Mutations in an antibody Fv designed against ApaG

The target was the bacterial protein ApaG. Its binding site lay mostly on β-strands, where aromatic side chains and glycines sat among several acidic residues.

Target sequence: MDNTIEITVKPQYIPEKSDPVRPYHFFAYHITISNKGNNPAQLLSRYWHITDGQGNTEDVHGPGVIGQQPKLAPGESFEYTSFCPLPTPMGFMEGTYRMIDEAGREFDVEIKPFRLVAPQVLN

Starting Fv: VH: EVQLQQSGPELVKPGASVKVSCKASGYIFISKSFYWVKQSHGKSLEWIGYIHLEIDFTSYNQKFKGKATLTVDKSSSTAFMHLNSLTSEDSAVYYCARFEISVNTIKQYWGQGTSVTVSS VL: DIVLTQSPASLAVSLGQRATISCKASQSVIKNGIDKLNWYQQKPGQPPKLLIYAASNRESAIPARFSGSGSGTDFTLNIHPVQEEDAATYYCQQRLRGPQTFGGGTKLEIK

The two are predicted to dock like this:
């Protein structure tokens, strides 16, 4: 239970890839996964629960992130950017990463919920 | 282990307001939202809306905008639904619910329901 | 709004026989190959209890005599063999598009 994996997320609205008339709202999110623990861990899979501004949900599950299963030594970080289109100008994501330690023990790491918000909605 | 405890029944007069509470025990990674549902006597269920416990995100069924206001207290893991300007059409049992979602399973936790009766 | 029409409104089924309940959606409720349709059981004075999610997946505590089938717009809940404790009202629910909506319900009686 000493697996300390920290997740930080920086979302960003991408106006040039969005079309509010369709509607289609394109968000990027940049994730940093940091091993703050004392043991190596490898990311196996991801799970996202995505909710839009109308309460519609979508679940996404797959191996790795961006086609990779990074192995993180103590003190190492992995960064990546991915995308989430929504039919509404706001929503949120929350999820988990499935990790594995050196003993072959799998464990889930929570990805705290974060908002996806187009700038005009904030105003 | 996860349980939702709702506040007790309410008997109120037309034009009044009522605040229903829903306290959650236990921790759920996904989802952190509280869902609210109305069921009038002898009728089907109607989705009212949801509110996220940890982030500022609320969504309403358009039918209930202006009637219901959802709030949360994160420190006590309690969701609240405020119903204003009550009429006899608001008399119903109101449920809160939370979902525990994983890759292979979905579990739902429902409060016991709160009866709201609006009478003159 | 997506309208869910359940049929029949009520039915009486002999102990040990098959109960078949239909739910028809006014629009398709499938996304990415997953039907966003649930089935619930509700007894008087109790909250709804999830039986089936994603059209055909039983919730972990639900006995195998409950099964769901269908896709897109046409869905079926089957109960076989019907037991005494299955007397209840059954609802379908779509979760594809807000507002989430429920069917009108089907009351099952054991005869």
């Amino acid at each position: 239970m000493d697996n300390t994996i920290e997740i930080t997320v920086k979302p960003q609205y991408i106006p040039e890839k969005s079309d509010p008339v369709r509607p289609y709202h394109f968000f990027a999110y940049h994730i940093t996964i940091s091993n703050k623990g004392n043991n190596p861990a490898q990311l196996l899979s991801r799970y996202w629960h995505i909710t839009d501004g109308q309460g519609n949900t979508e679940d996404v599950h797959g191996p790795g992130v961006i086609g990779q299963q990074p192995k993180l030594a103590p003190g190492e970080s992995f960064e990546y950017t991915s995308f989430c289109p929504l039919p509404t100008p706001m929503g949120f994501m929350e999820g988990t990463y499935r990790m594995i330690d050196e003993a072959g023990r799998e464990f889930d790491v929570e990805i705290k919920p974060f908002r996806l918000v187009a700038p005009q909605v904030l105003n | 282990e996860v349980q939702l405890q709702q506040s007790g029944p309410e008997l109120v007069k037309p034009g009044a307001s009522v605040k229903v509470s829903c306290k959650a025990s236990g921790y759920i990674f996904i989802s952190k939202s509280f869902y609210w549902v109305k069921q009038s006597h002898g009728k089907s269920l109607e989705w009212i809306g949801y509110i996220h416990l940890e982030i500022d995100f609320t969504s309403y069924n358009q039918k209930f905008k202006g009637k219901a206001t959802l709030t949360v207290d994160k420190s006590s893991s309690t969701a609240f639904m405020h119903l204003n300007s009550l009429t006899s059409e608001d008399s119903a049992v109101y449920y809160c619910a939370r979902f525990e979602i994983s890759v292979n399973t979905i579990k739902q936790y429902w409060g016991q329901g709160t009866s709201v009766t609006v009478s003159s | 709004d997506i309208v869910l029409t359940q049929s029949p409104a009520s039915l009486a089924v002999s102990l040990g026989q098959r109960a078949t309940i239909s739910c028809k959606a006014s629009q398709s409720v499938i996304k990415n190959g997953i039907d966003k349709l649930n089935w619930y059981q509700q007894k008087p004075g109790q909250p709804p209890k999830l039986l089936i999610y994603a059209a055909s997946n039983r919730e972990s505590a639900i006995p195998a005599r409950f099964s769901g089938s269908g896709s897109g717009t046409d869905f079926t809940l089957n109960i076989h063999p019907v037991q005494e404790e299955d007397a209840a009202t059954y609802y379908c629910q779509q979760r594809l598009r807000g507002p989430q909506t429920f069917g009108g319900g089907t009351k099952l009686e054991i005869k």

Binder residues carry the prefix H: (heavy chain) or L: (light chain), and target residues carry none. Numbering is sequential along each chain. The structures, and the binding outcomes drawn from them, were computed rather than measured. Each round was compared with the baseline, the best design up to that point.

In round 1, H:Y27W/H:K32N was predicted to lower affinity sharply. Both CDR-H1 residues had engaged E110, the tyrosine by packing and a hydrogen bond and the lysine by a salt bridge. The variant could not be placed reliably on the target, so disrupted pairing with E110 was only a plausible cause.

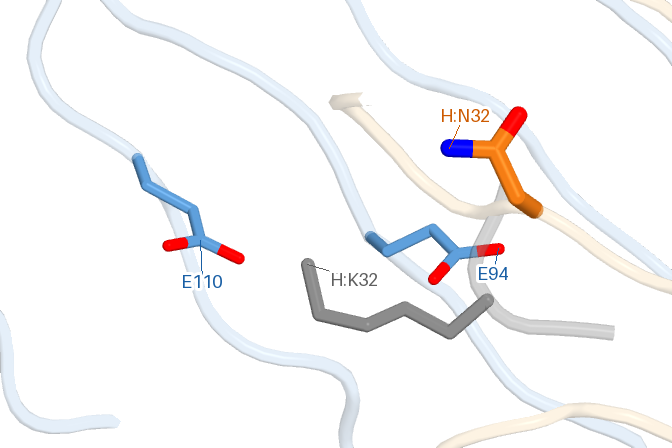
H:K32N near E94 and E110, with the old side chain in gray, the new one in orange and target residues in blue. Here and below, any dashes link polar atoms that lie close in one sampled model; the text follows the consensus of the predictions, so the two can differ.

In round 2, the L:K31R/L:G98V variant was modelled as binding more tightly and became the baseline. In CDR-L1, arginine kept the salt bridge to E58 and also packed against it. In CDR-L3, valine retained the backbone hydrogen bond to N56 and added side-chain contact with G55 and N56. Either addition could have helped by burying more surface, although several heavy-chain contacts also shifted.

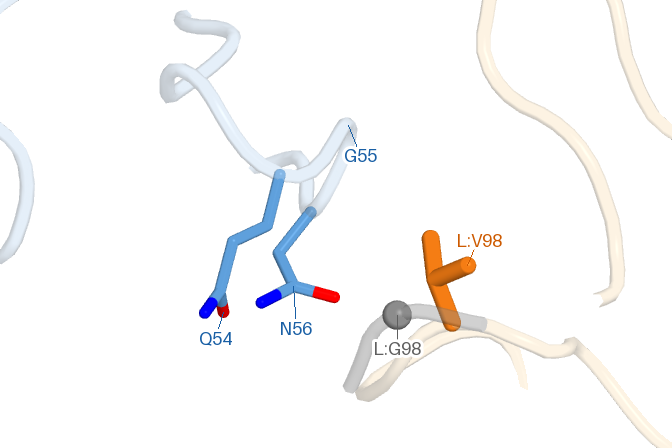
L:G98V beside Q54, G55 and N56.

For H:S33Y/H:I101L in round 3, the computed verdict was an improved binder, and both mutations were carried forward. The CDR-H1 serine had made no consistent contact, whereas tyrosine lay against H49 and F92 and hydrogen-bonded to T51 and E94. A ring with a polar tip appeared to suit this mixed patch. In CDR-H3, leucine kept the contact with Y47 and also reached H49, so the credit could not be assigned to one mutation.

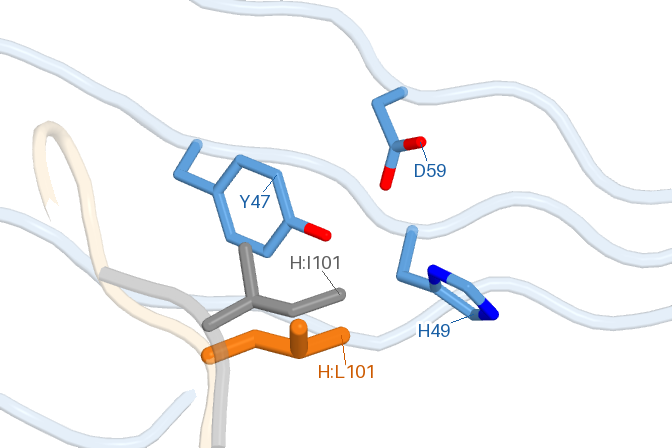
H:I101L with Y47, H49 and D59.

In round 4, H:S102L/L:V98Q produced much looser predicted binding than the baseline. The CDR-H3 serine had only grazed the target, and leucine brought a nonpolar group against the charged D108. Glutamine kept the valine's contacts and added a hydrogen bond to the G55 backbone. Elsewhere, E58 lost a hydrogen bond from L:N32 and packing from L:R31 but gained a salt bridge from L:K36. Covering D108 without pairing its charge may have been costly, but the contacts gave no clear explanation.

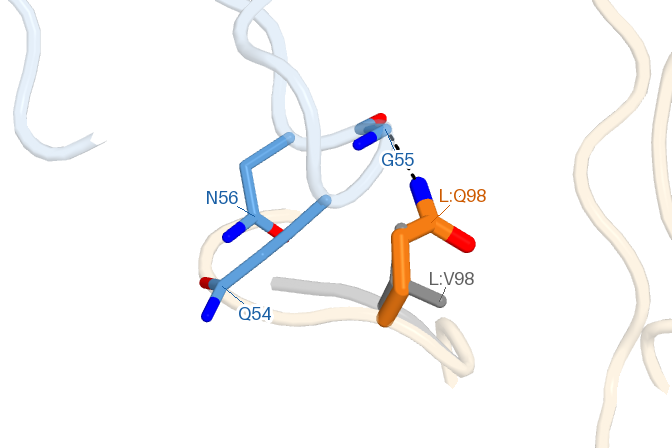
L:V98Q beside Q54, G55 and N56.

Round 5 assessed H:F29L/H:I30V/H:F57I, whose modelled binding was far weaker than that of the baseline. In CDR-H1, H:L29 still met T96, D108 and E110 but lost V109, while the contact at H:30 moved from T96 to G95. In CDR-H2, H:F57 had spanned T51, G53, G55 and F92, and isoleucine reached only F92. The smaller side chains probably covered the sheet less well than the two rings had.

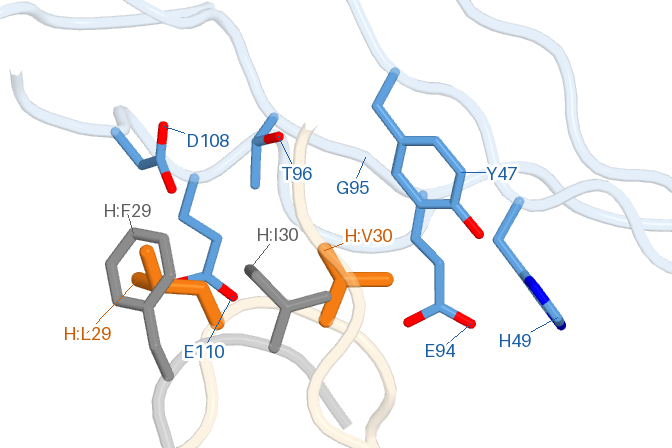
H:F29L/H:I30V near G95, T96, D108 and E110.

The affinity prediction for H:V103T/L:V98A in round 6 was a decline from the baseline. Threonine made contact with Y47, which the CDR-H3 valine had only brushed. Alanine preserved the backbone hydrogen bond to N56 but gave up the packing against G55 and N56. That loss was a likely contributor, in line with round 2.

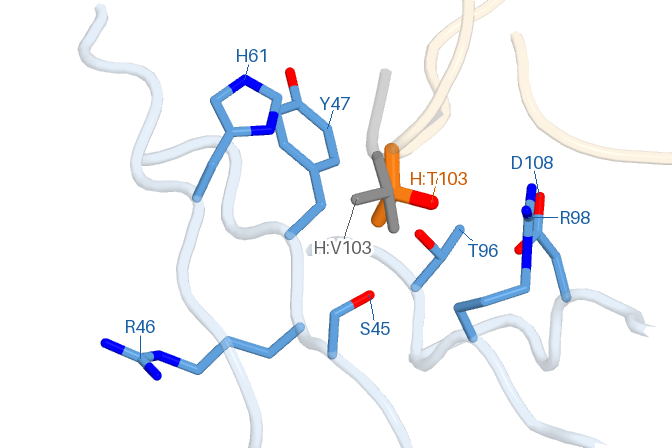
H:V103T near S45, Y47, H61 and R98.

In round 7, H:I55L/L:R95Q was expected to lower affinity. Leucine in CDR-H2 met F92, P113 and R115 just as isoleucine had, and L:95 in CDR-L3 remained at the fringe of T57. The contacts did not account for the decline.

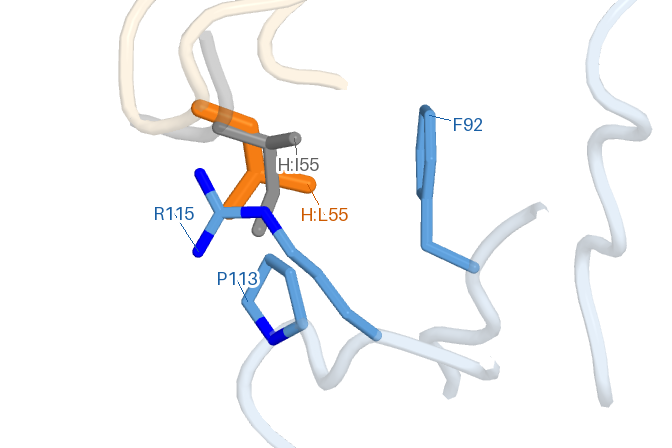
H:I55L with F92, P113 and R115.

In round 8, the H:Y50F/H:D56T variant was predicted to bind about as tightly as the baseline, which was retained. Phenylalanine stayed against G55 but lost the tyrosine's hydrogen bond to its backbone. Also in CDR-H2, H:56 hardly reached R115 in either form. The tyrosine hydroxyl seemed dispensable, perhaps offset by a new hydrogen bond from H:S59 to the Q54 backbone.

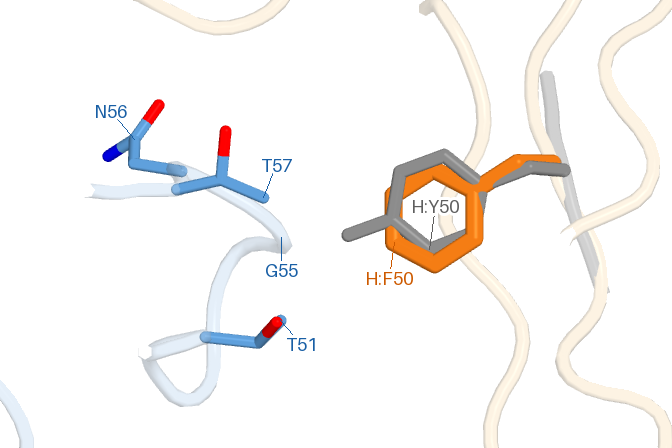
H:Y50F near T51, G55, N56 and T57.

For H:H52W/H:I55Y/L:N32Y in round 9, the computed verdict was a severely impaired binder. H:H52 and H:I55 had both rested on F92 and P113, with the histidine hydrogen-bonded to E94, while L:N32 had hydrogen-bonded to E58. No dependable model of the new complex emerged. The larger rings may have crowded the interface, but this remained conjecture.

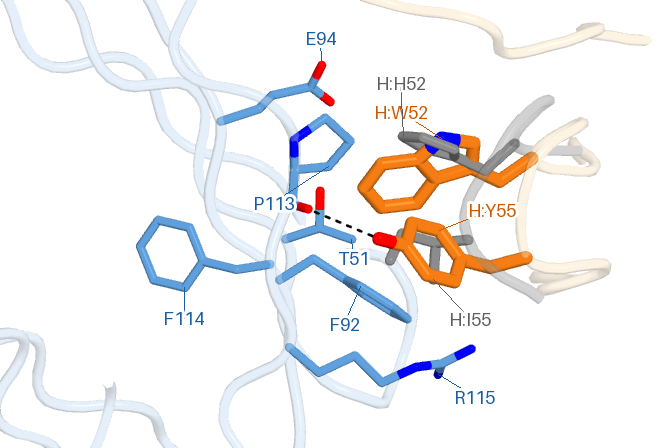
H:H52W/H:I55Y near F92, E94, P113 and R115.

In round 10, H:Y33W/H:Y50F/H:S59I gave much looser modelled binding. Tryptophan touched T51 and F92 but lacked the tyrosine's hydrogen bonds to T51 and E94 and its contact with H49. H:F50 again lost the hydrogen bond to G55, and H:I59 packed against Q54 and G55, which serine had only skimmed. Since H:Y50F had been tolerated in round 8, the other two mutations were the likelier causes.

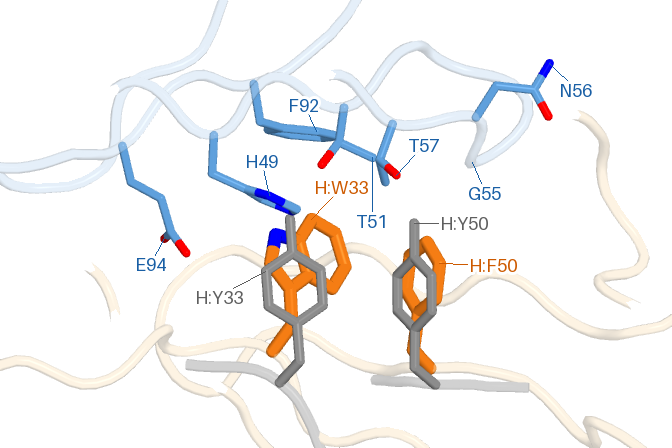
H:Y33W/H:Y50F with H49, T51, G55, F92 and E94.

Round 11 assessed H:I30S/H:V103E, whose predicted binding was on par with the baseline, and neither mutation was kept. Serine gave up the isoleucine's packing against T96. Glutamate, like valine, stayed at the edge of the interface and formed no salt bridge with the nearby R98. Both positions appeared tolerant, at least in this combination.

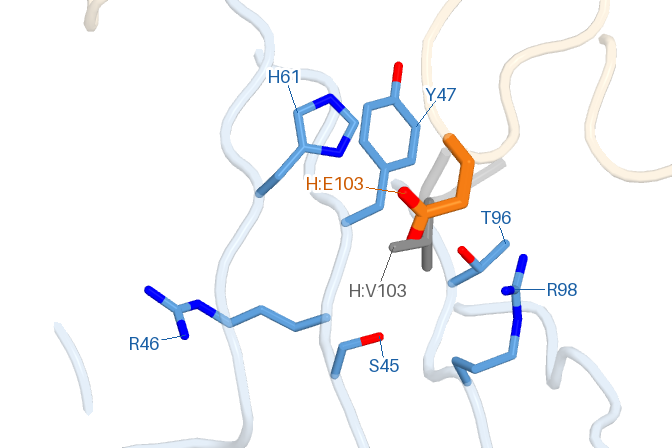
H:V103E near S45, Y47, H61 and R98.

The affinity prediction for L:I34N/L:L96M in round 12 showed no real departure from the baseline, which stayed in place. Before and after mutation, L:34 in CDR-L1 made only glancing contact with D59, as did L:96 in CDR-L3 with N56. Their peripheral placement probably explained the lack of effect.

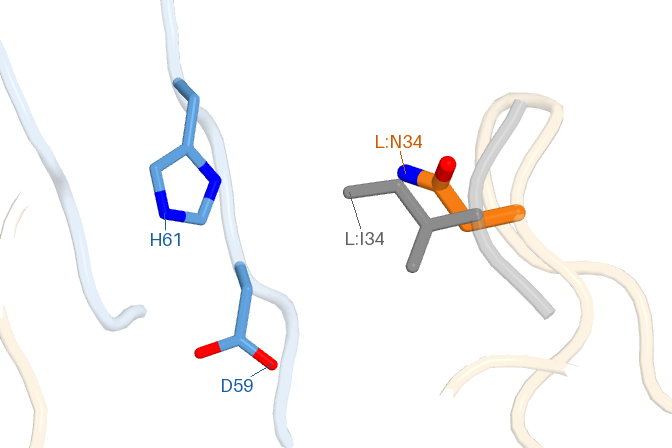
L:I34N near D59 and H61.

In round 13, H:E54S/H:S59G was expected to reduce affinity. In CDR-H2, serine removed a negative charge close to E110 but lost most of the contact with P113, and glycine lost the slight contact with Q54 and G55. Relieving charge repulsion should ordinarily help, so the contacts explained this poorly. Added loop flexibility from glycine was one possibility.

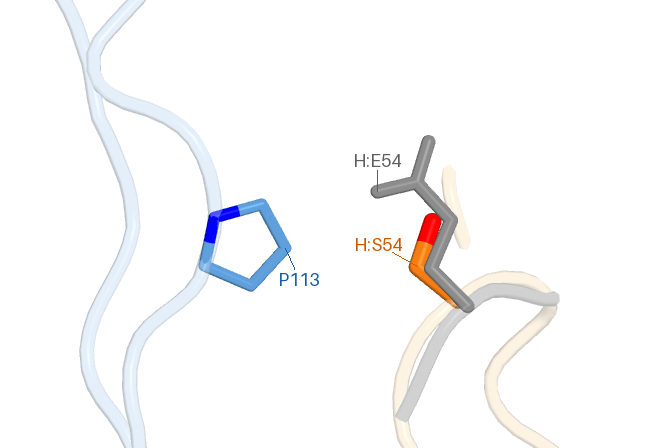
H:E54S beside P113.

In round 14, the H:S102R/L:E59A/L:Q100F variant was modelled as binding more tightly and became the baseline. Arginine formed a salt bridge with D108, supplying a countercharge that neither serine nor the leucine of round 4 could offer. L:59 in CDR-L2 had no consistent target contact in either form, and L:F100 in CDR-L3 came only into light contact with G55, N56 and T57. Elsewhere, H:Y27 regained its starting hydrogen bond to E110. The salt bridge was the most direct explanation, although it was not tested alone.

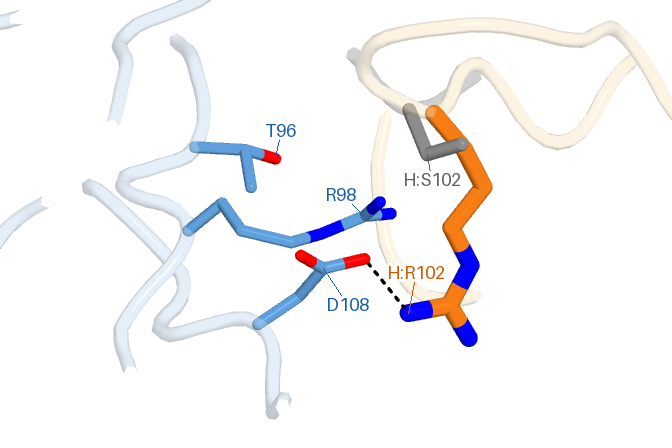
H:S102R with T96, R98 and D108.

The round 14 design was the best overall, with a confidently modelled interface and far stronger predicted binding than the starting Fv. It carried H:S33Y/H:I101L/H:S102R and L:K31R/L:E59A/L:G98V/L:Q100F.

Final Fv: VH: EVQLQQSGPELVKPGASVKVSCKASGYIFISKYFYWVKQSHGKSLEWIGYIHLEIDFTSYNQKFKGKATLTVDKSSSTAFMHLNSLTSEDSAVYYCARFELRVNTIKQYWGQGTSVTVSS VL: DIVLTQSPASLAVSLGQRATISCKASQSVIRNGIDKLNWYQQKPGQPPKLLIYAASNRASAIPARFSGSGSGTDFTLNIHPVQEEDAATYYCQQRLRVPFTFGGGTKLEIK

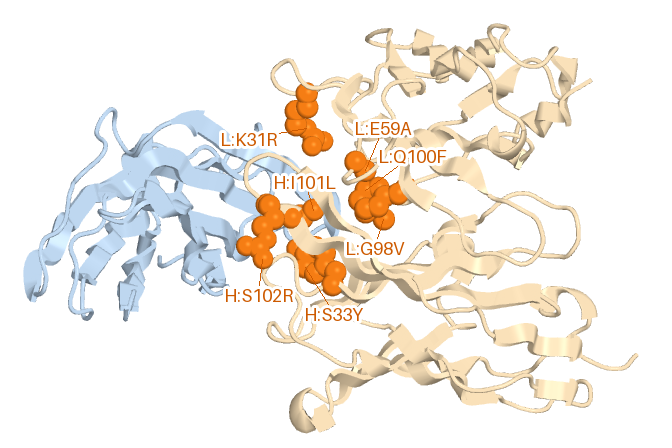
The final complex, with the target in pale blue, the binder in pale orange and side chains that differ from the start as orange spheres.

Because every round combined mutations, the preferences at single positions remained inferences. The predictions favored aromatic and aliphatic side chains across the sheet: H:F29 over T96 and D108 to E110, H:F57 and H:I55 around F92, and H:L101 on Y47 and H49, with L:V98 covering G55 and N56. Rings able to hydrogen-bond suited the polar groups near F92, where H:Y33 paired with T51 and H:H52 with E94. The acidic residues were best met by positive charge, with H:K32 at E110 (joined by a hydrogen bond from H:Y27), H:R102 at D108, and L:R31 and L:K36 at E58. Changes at H:30, H:56, L:34 and L:96 could be tolerated, as could loss of the H:Y50 hydroxyl. The predictions disfavored combinations that removed the charge at H:32, set a nonpolar side chain against D108, shrank H:F29 and H:F57, replaced L:V98, or enlarged the rings at H:33 or H:52.